The target is the Holliday junction resolvase RuvC from Bacillota.

Target sequence: MRCLGIAIKKNEIWYSVVDGEQMESALIYETGKQNYRAESQSLMMDFSNIFIELITKYRPNRVAYKLYLDTNIQQIPYMHYSLGVLNLVCLQNGIEARARSSTWITAGKKAKIIRFEKYFAQKKFTNEEMAATLVAWFELEE

Starting binder sequence: SDALFNFALALVEYLERIWDAVGGDDDPELEAILNAVIDIYWRLRRERNGGDEDSYYEDWLRDQ

Backbone model:
């Protein structure tokens, strides 16, 4: 199974592609980021093209994204624009995109992160790279 | 210090197994206990690592 995780901060769309049948045997296939210009006249098309490219290249079975609840008021519209486009693109490709915020993280999930940290400790990740990885990784639990 | 750190980690792993076995999502007392042990684990880990972060998991858990 392949899961695509998305985390968005400022003008950056971070992604992580996680392969595995179970959380315990999961492997990070690839991580990366794509930039966008908030003032672009074609902003919605830019988002669509980014997400279509990711889905076409990696062909994930599931998509999850980090939903930031404490976001600067000027960033909230652009974050929701991009996530709205993500949900549309996923729907058009028969993929459910799932939102994950900190309120989704229970004590049990925190404990799983601690227990399995070694599977992802190959190098130091940025916060956004790790967020994208974790939301994808937890899709293997279900 | 390493002994306490390893004990806290083992306790987190043990309680996580109990959490999975009993469906801890619906048990607020187990959730509170597990969160308390996790907080102790993160404090010990920070002390072991010299006080600077390896705390991006904690930062991720805080919504920005």
């Amino acid at each position: 199974m392949r899961c695509l995780g998305i985390a968005i901060k400022k003008n950056e769309i971070w992604y992580s592609v996680v392969d595995g049948e179970q959380m315990e045997s999961a492997l990070i296939y690839e991580t990366g980021k794509q930039n966008y210009r908030a003032e672009s006249q074609s902003l919605m098309m830019d988002f669509s093209n980014i997400f279509i490219e990711l889905i076409t290249k990696y062909r994930p079975n599931r998509v999850a994204y980090k939903l930031y609840l404490d976001t600067n008021i000027q960033q909230i519209p652009y974050m929701h624009y991009s996530l709205g486009v993500l949900n549309l693109v996923c729907l058009q490709n028969g993929i459910e995109a799932r939102a994950r915020s900190s309120t989704w993280i229970t004590a049990g999930k925190k404990a799983k992160i601690i227990r399995f940290e070694k599977y992802f400790a190959q190098k130091k990740f940025t916060n956004e790279e790790m967020a994208a990885t974790l939301v994808a990784w937890f899709e293997l639990e279900e | 210090s390493d002994a306490l750190f390893n004990f806290a980690l083992a306790l987190v792993e043990y309680l996580e197994r109990i959490w999975d076995a009993v469906g801890g999502d619906d048990d607020p007392e187990l959730e509170a206990i597990l969160n308390a042990v996790i907080d102790i684990y993160w404090r010990l880990r920070r002390e072991r690592n010299g006080g600077d972060e390896d705390s991006y998991y904690e930062d991720w858990l805080r919504d920005q």

All structures and binding outcomes here are computed, and only experiments could confirm them.

Round 1 makes Glu13Leu, Glu16Lys and Gln64Met in the starting binder, our first reference. Glu13 rests on target Arg115, Glu16 forms salt bridges with target Lys112 and Arg115, and Gln64 only grazes RuvC. The three edits — predicted call: worse. The variant cannot be placed reliably on the target. Lysine facing two positive side chains is a plausible cause, though the edits are not separated.

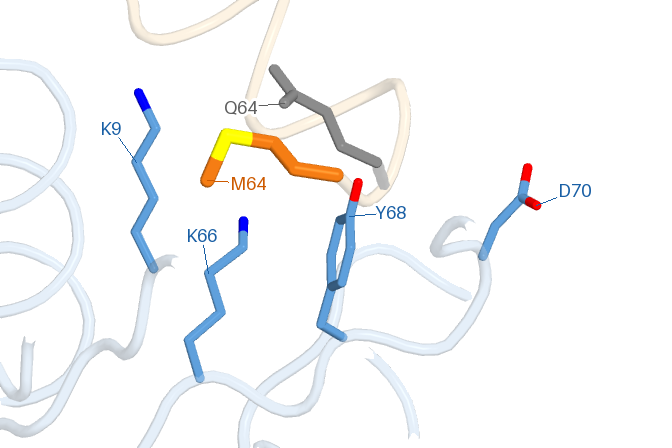
Gln64Met, with the old side chain gray, the new one orange, and target Lys9, Lys66, Tyr68 and Asp70 blue. Throughout, dashed lines are the polar contacts of just the one model drawn; only those that persist from model to model count as bonds in the text.

Round 2 tries Val12Ile, Leu34Gly and Leu61Phe. Val12 touches target Ala111 and Ile114, Leu34 target Ala107 and Ala111, and Leu61 target Ile105. Predicted consequence: preserved binding, so the reference stays. Ile12 and Phe61 keep the same partners, while Gly34 nearly loses contact. A new hydrogen bond from binder Asp25 to target Thr106 may help compensate.

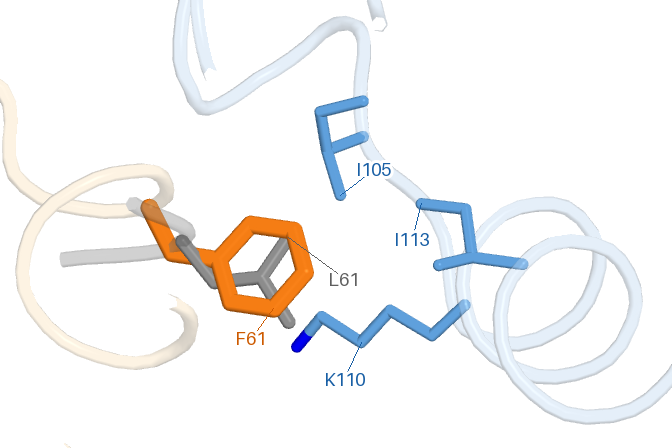
Leu61Phe beside target Ile105, Lys110 and Ile113.

Round 3 makes Trp60Phe in helix 3, where the tryptophan lies against target Lys66, Ile105, Ala131, Leu134 and Val135. Looking at this edit, the predicted binding verdict is favorable, and the variant becomes the reference. Phe60 keeps those partners and the backbone hydrogen bond to target Lys66, and adds target Ile113. The smaller ring probably fits this largely hydrophobic pocket more comfortably.

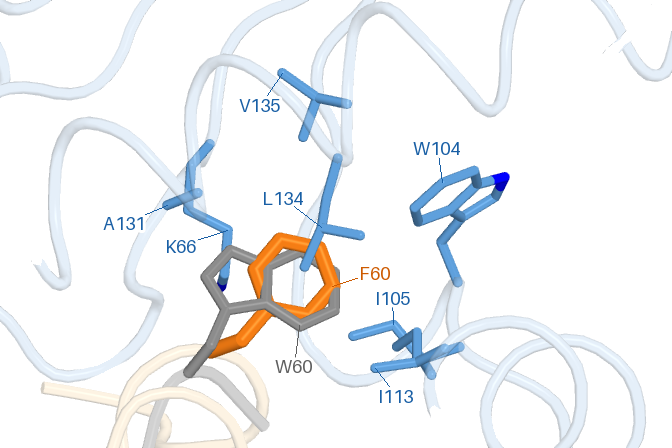
Trp60Phe among target Lys66, Ile105, Ile113, Ala131, Leu134 and Val135.

Round 4 combines Glu16Leu, Asp59Pro and Leu61Arg. Glu16 pairs with target Lys112 and Arg115, Asp59 touches target Asn127, and Leu61 meets target Ile105 and Lys110. This trio — computed call: much worse. Leu16 packs but cannot form salt bridges, Arg61 loses the leucine's contacts, and the hydrogen bond to target Lys66 passes from Phe60 to Pro59. Lost charge pairing, lost packing and proline's strain on a helix could each contribute.

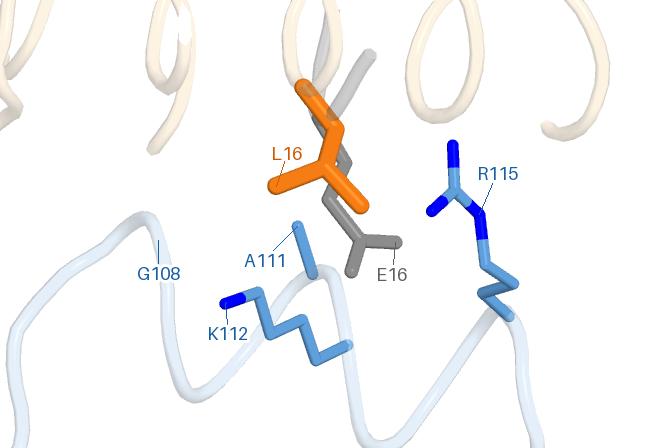
Glu16Leu beside target Gly108, Ala111, Lys112 and Arg115.

Round 5 tries Glu16Met, Tyr41Phe and Asp63Asn. Glu16 holds the same salt bridges, Tyr41 leans on target Ile114, and Asp63 hydrogen-bonds to target Leu69, Asp70 and Ser102. Expected consequence: greatly weakened binding. Phe41 keeps its contact, but Asn63 loses the backbone bonds to target Leu69 and Asp70, and the salt bridges from binder positions 16 and 20 vanish. Removing negative charge is again a suspect.

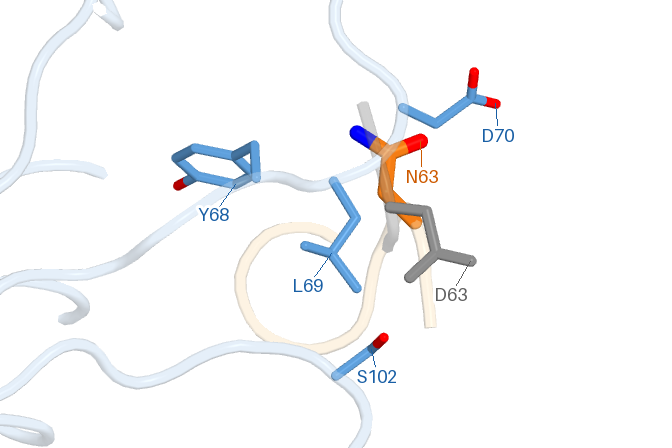
Asp63Asn near target Tyr68, Leu69, Asp70 and Ser102.

Round 6 makes Tyr57Val, at a helix 3 residue resting on target Ile113. Looking at Tyr57Val, the modelled binding verdict is unfavorable. Valine touches the same residue, so the contacts alone do not explain the loss.

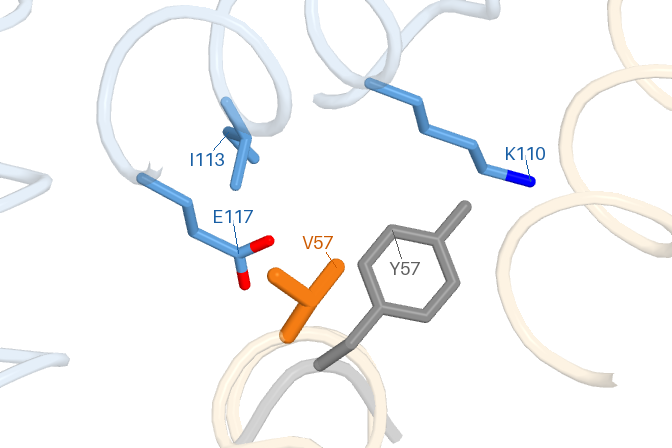
Tyr57Val with target Lys110, Ile113 and Glu117.

Round 7 brings Glu13Gln, Leu34Phe and Tyr56Val. Glu13 touches target Arg115, and Leu34 target Ala107 and Ala111. Tyr56 lies on target Asn127 and Met130 and hydrogen-bonds to target Glu117. The set — predicted call: better, and all three enter the reference. Gln13 makes little contact, Phe34 keeps both alanines, and Val56 settles against target Ile113, Phe116, Glu117 and Met130. The compact valine may seat helix 3 better, but no edit can take sole credit.

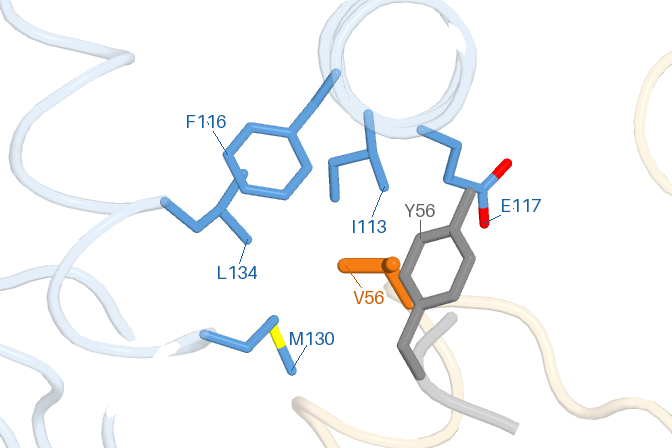
Tyr56Val, with the old binder laid onto the new pose, near target Ile113, Phe116, Glu117 and Met130.

Round 8 makes Phe60Trp, in the pocket lined by target Ile105, Ala131, Leu134 and Val135. Computed consequence: weakened binding. Tryptophan retains the pocket contacts and also reaches target Arg100 and Ser101. Touching more residues need not mean fitting better, and as in round 3, the larger ring seems less well matched.

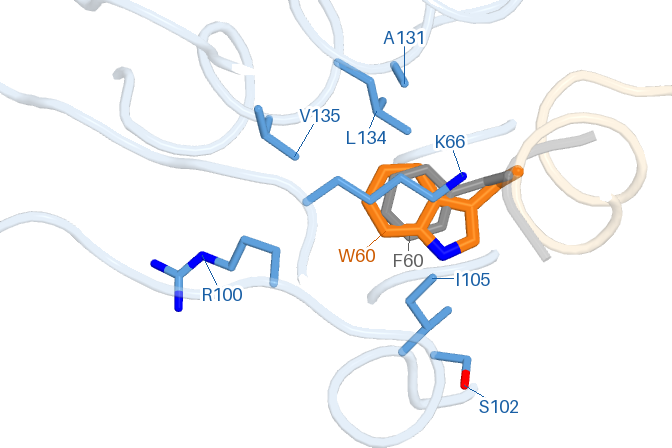
Phe60Trp among target Lys66, Arg100, Ile105, Ala131, Leu134 and Val135.

Round 9 tries Leu9Gly, Trp42Ile and Asp59Thr. Trp42 lies against target Lys110, while Leu9 and Asp59 only brush RuvC. Looking at these edits, the predicted binding verdict is strongly unfavorable. Thr59 meets target Asn127 and Met130, but Ile42 finds no lasting partner. Losing the broad ring may matter, and glycine may also loosen helix 1.

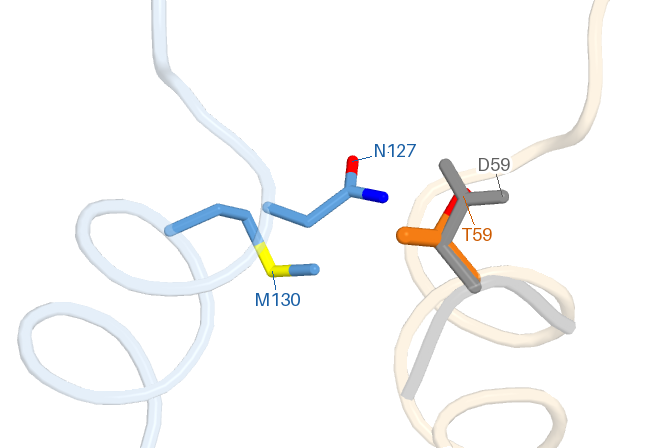
Asp59Thr beside target Asn127 and Met130.

Round 10 combines Glu31Phe, Ile38Asp and Asp63Phe. Glu31 hydrogen-bonds to the backbone of target Ala107, Ile38 sits on target Ala107 and Lys110, and Asp63 grazes target Tyr68. The combination — modelled call: much worse. No dependable binding arrangement emerges. Burying a charge at position 38 could be costly, as could losing the hydrogen bond from position 31.

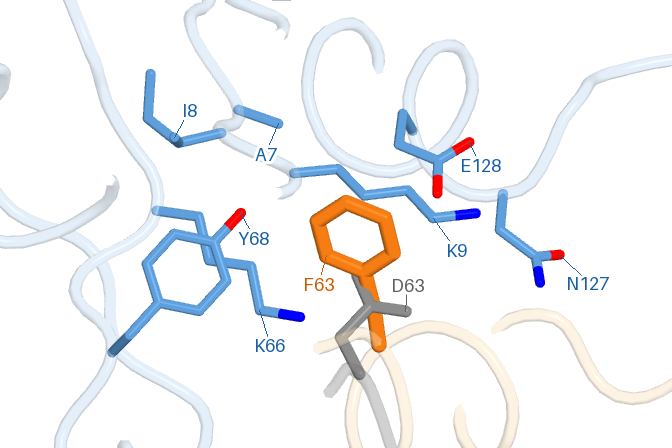
Asp63Phe near target Lys9, Lys66, Tyr68 and Asn127.

Round 11 makes Phe34Ser in helix 2, where the ring covers target Ala107 and Ala111. Predicted consequence: greatly weakened binding. Serine scarcely reaches target Ala107, and its hydroxyl probably suits this nonpolar patch poorly. Size alone is a doubtful explanation, since glycine is tolerated in round 2, albeit with other edits and an earlier reference.

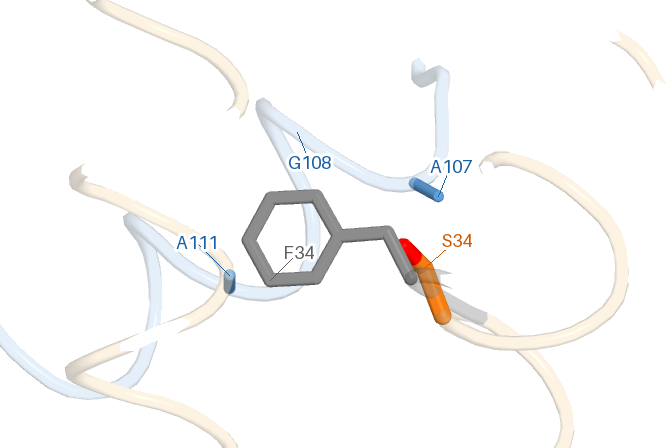
Phe34Ser facing target Ala107, Gly108 and Ala111.

Round 12 tries Arg45Met, at the helix 2 residue that forms a salt bridge with target Glu117. Looking at Arg45Met, the computed binding verdict is strongly unfavorable. The binder no longer has a reliable placement. Methionine is long but uncharged, which suggests that the charge pair helps anchor the binder.

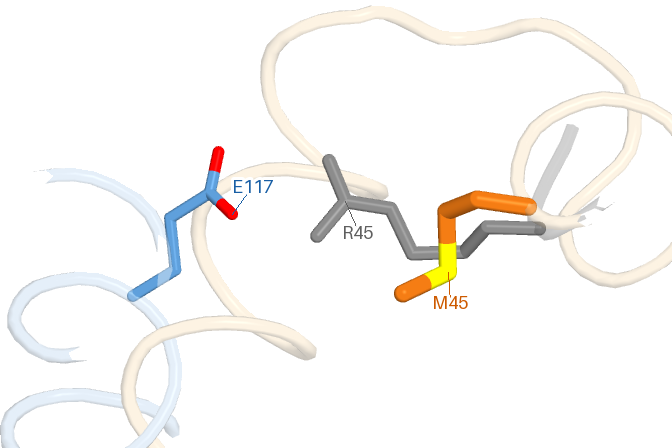
Arg45Met, with the variant laid onto the earlier design's pose, opposite target Glu117.

Round 13 makes Asp63Glu in the binder's tail, which lightly touches target Tyr68. Asp63Glu — predicted call: no real difference, and the reference stays. The longer acid rests more fully on that tyrosine, but the contact apparently adds little.

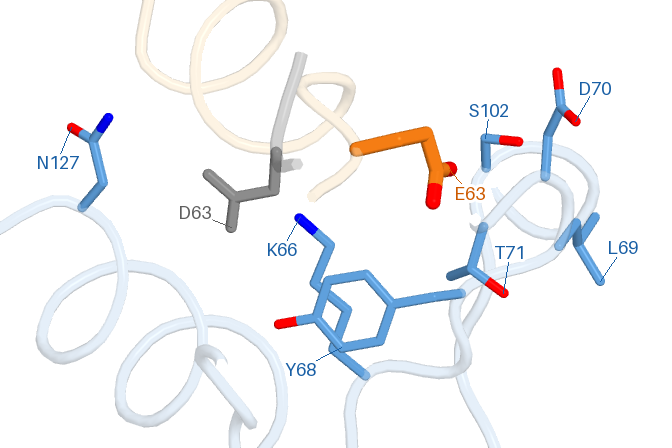
Asp63Glu near target Lys66, Tyr68, Asp70 and Ser102.

Round 14 tries Phe60Ala, where the ring contacts target Lys66, Ile105, Ala131, Leu134 and Val135. Expected consequence: greatly weakened binding. Alanine keeps the backbone hydrogen bond but packs only against target Met130 and Ala131, and binder Val56 loses target Ile113 and Phe116. An underfilled pocket seems to unsettle the neighboring packing too.

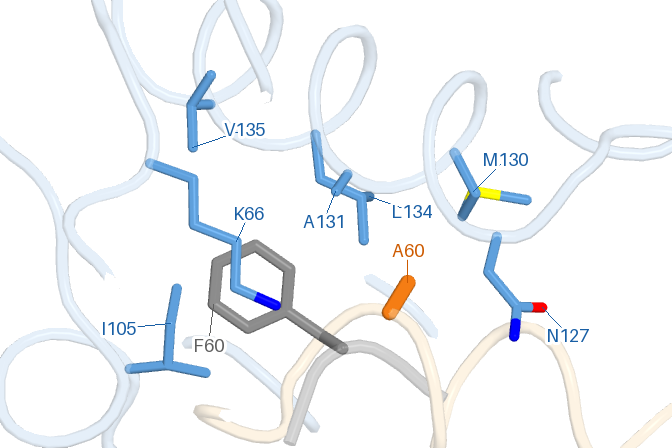
Phe60Ala among target Ile105, Met130, Ala131, Leu134 and Val135.

Round 15 combines Glu16Ala, Val56Ser and Tyr57Val. Glu16 pairs with target Arg115, Val56 sits among target Ile113, Phe116, Glu117 and Met130, and Tyr57 touches target Ile105, Lys110 and Ile113. Looking at the three, the predicted binding verdict is unfavorable. The binder shifts, bringing Ser56 to target Phe125 and Val57 to target Phe120, and Ala16 has no salt bridge. Val57 is already a setback alone in round 6, so the cost of the other edits is uncertain.

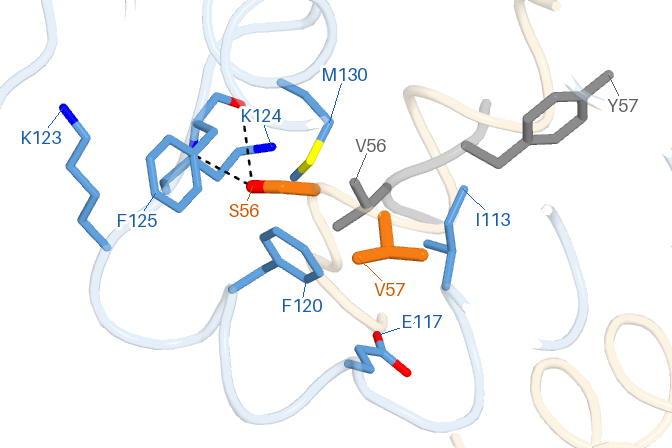
Val56Ser and Tyr57Val, with the old binder laid onto the new pose, near target Ile113, Glu117, Phe120 and Phe125.

Round 16 makes Phe60Val, replacing the ring in the pocket around target Ile105, Leu134 and Val135. Phe60Val — computed call: much worse. Valine reaches target Met130, Ala131 and Leu134 but misses target Ile105 and Val135, and binder Val56 again loses contacts. Being hydrophobic is apparently insufficient without a ring's reach.

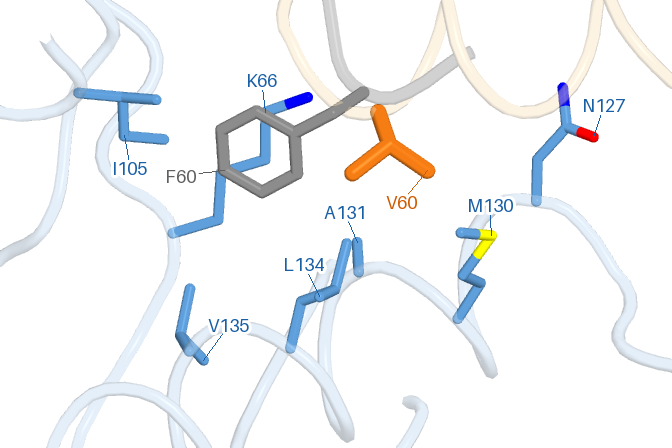
Phe60Val among target Ile105, Met130, Ala131, Leu134 and Val135.

Round 17 tries Leu4Ala, Glu16Asp and Phe34Leu. Leu4 has no persistent partner on RuvC, Glu16 pairs with target Arg115, and Phe34 covers target Ala107 and Ala111. Predicted consequence: strengthened binding, making this the reference. Ala4 stays out of contact and Leu34 keeps target Ala107. Asp16 bridges to both target Lys112 and Arg115, which may outweigh its closeness to the like-charged target Glu142, though its contribution is not isolated.

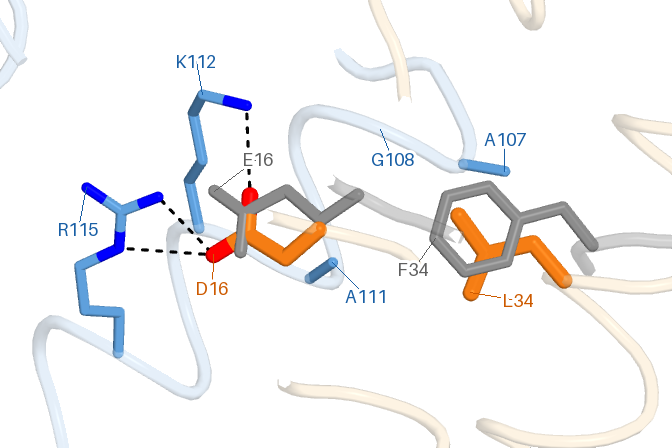
Glu16Asp and Phe34Leu beside target Ala107, Ala111, Lys112 and Arg115.

Round 18 makes Asp59Gln, at a residue that just brushes target Asn127. Looking at Asp59Gln, the modelled binding verdict is neutral, and the edit is not kept. Glutamine touches target Met130, seemingly to little effect.

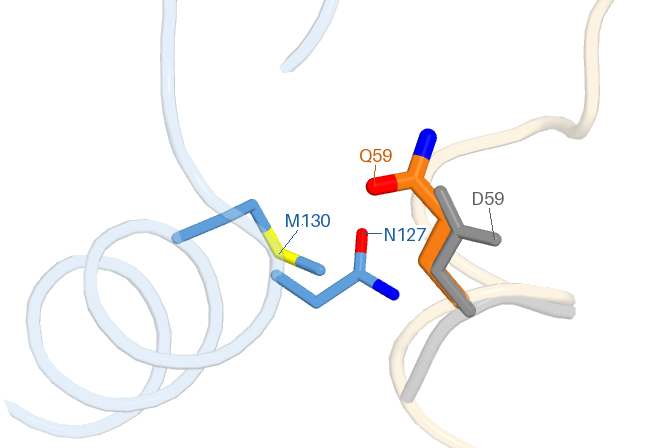
Asp59Gln near target Asn127 and Met130.

The best design comes from round 17 and is predicted to bind far better than the start, with a confidently modelled interface. It carries Leu4Ala, Glu13Gln, Glu16Asp, Tyr56Val and Trp60Phe, with position 34 back at leucine.

Final binder sequence: SDAAFNFALALVQYLDRIWDAVGGDDDPELEAILNAVIDIYWRLRRERNGGDEDSVYEDFLRDQ

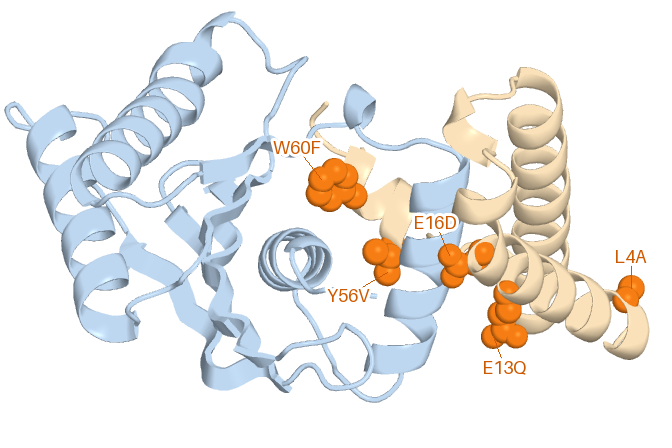
The final complex, with the target pale blue, the binder pale orange, and side chains that differ from the start as orange spheres.

Against RuvC, the predictions favor well-fitted hydrophobic packing supported by charge pairs. Single edits give the clearest preferences: phenylalanine at binder position 60 for the pocket of target Ile105, Ala131, Leu134 and Val135, arginine at 45 opposite target Glu117, and tyrosine over valine at 57. Position 34 does well with leucine or phenylalanine against target Ala107. Combined edits suggest, less firmly, an acid at 16 facing target Lys112 and Arg115, valine at 56, and keeping binder Glu31, Ile38 and Trp42. The predictions disfavor tryptophan and especially small side chains at 60, serine at 34, and loss of the charge at 45 or, probably, at 16.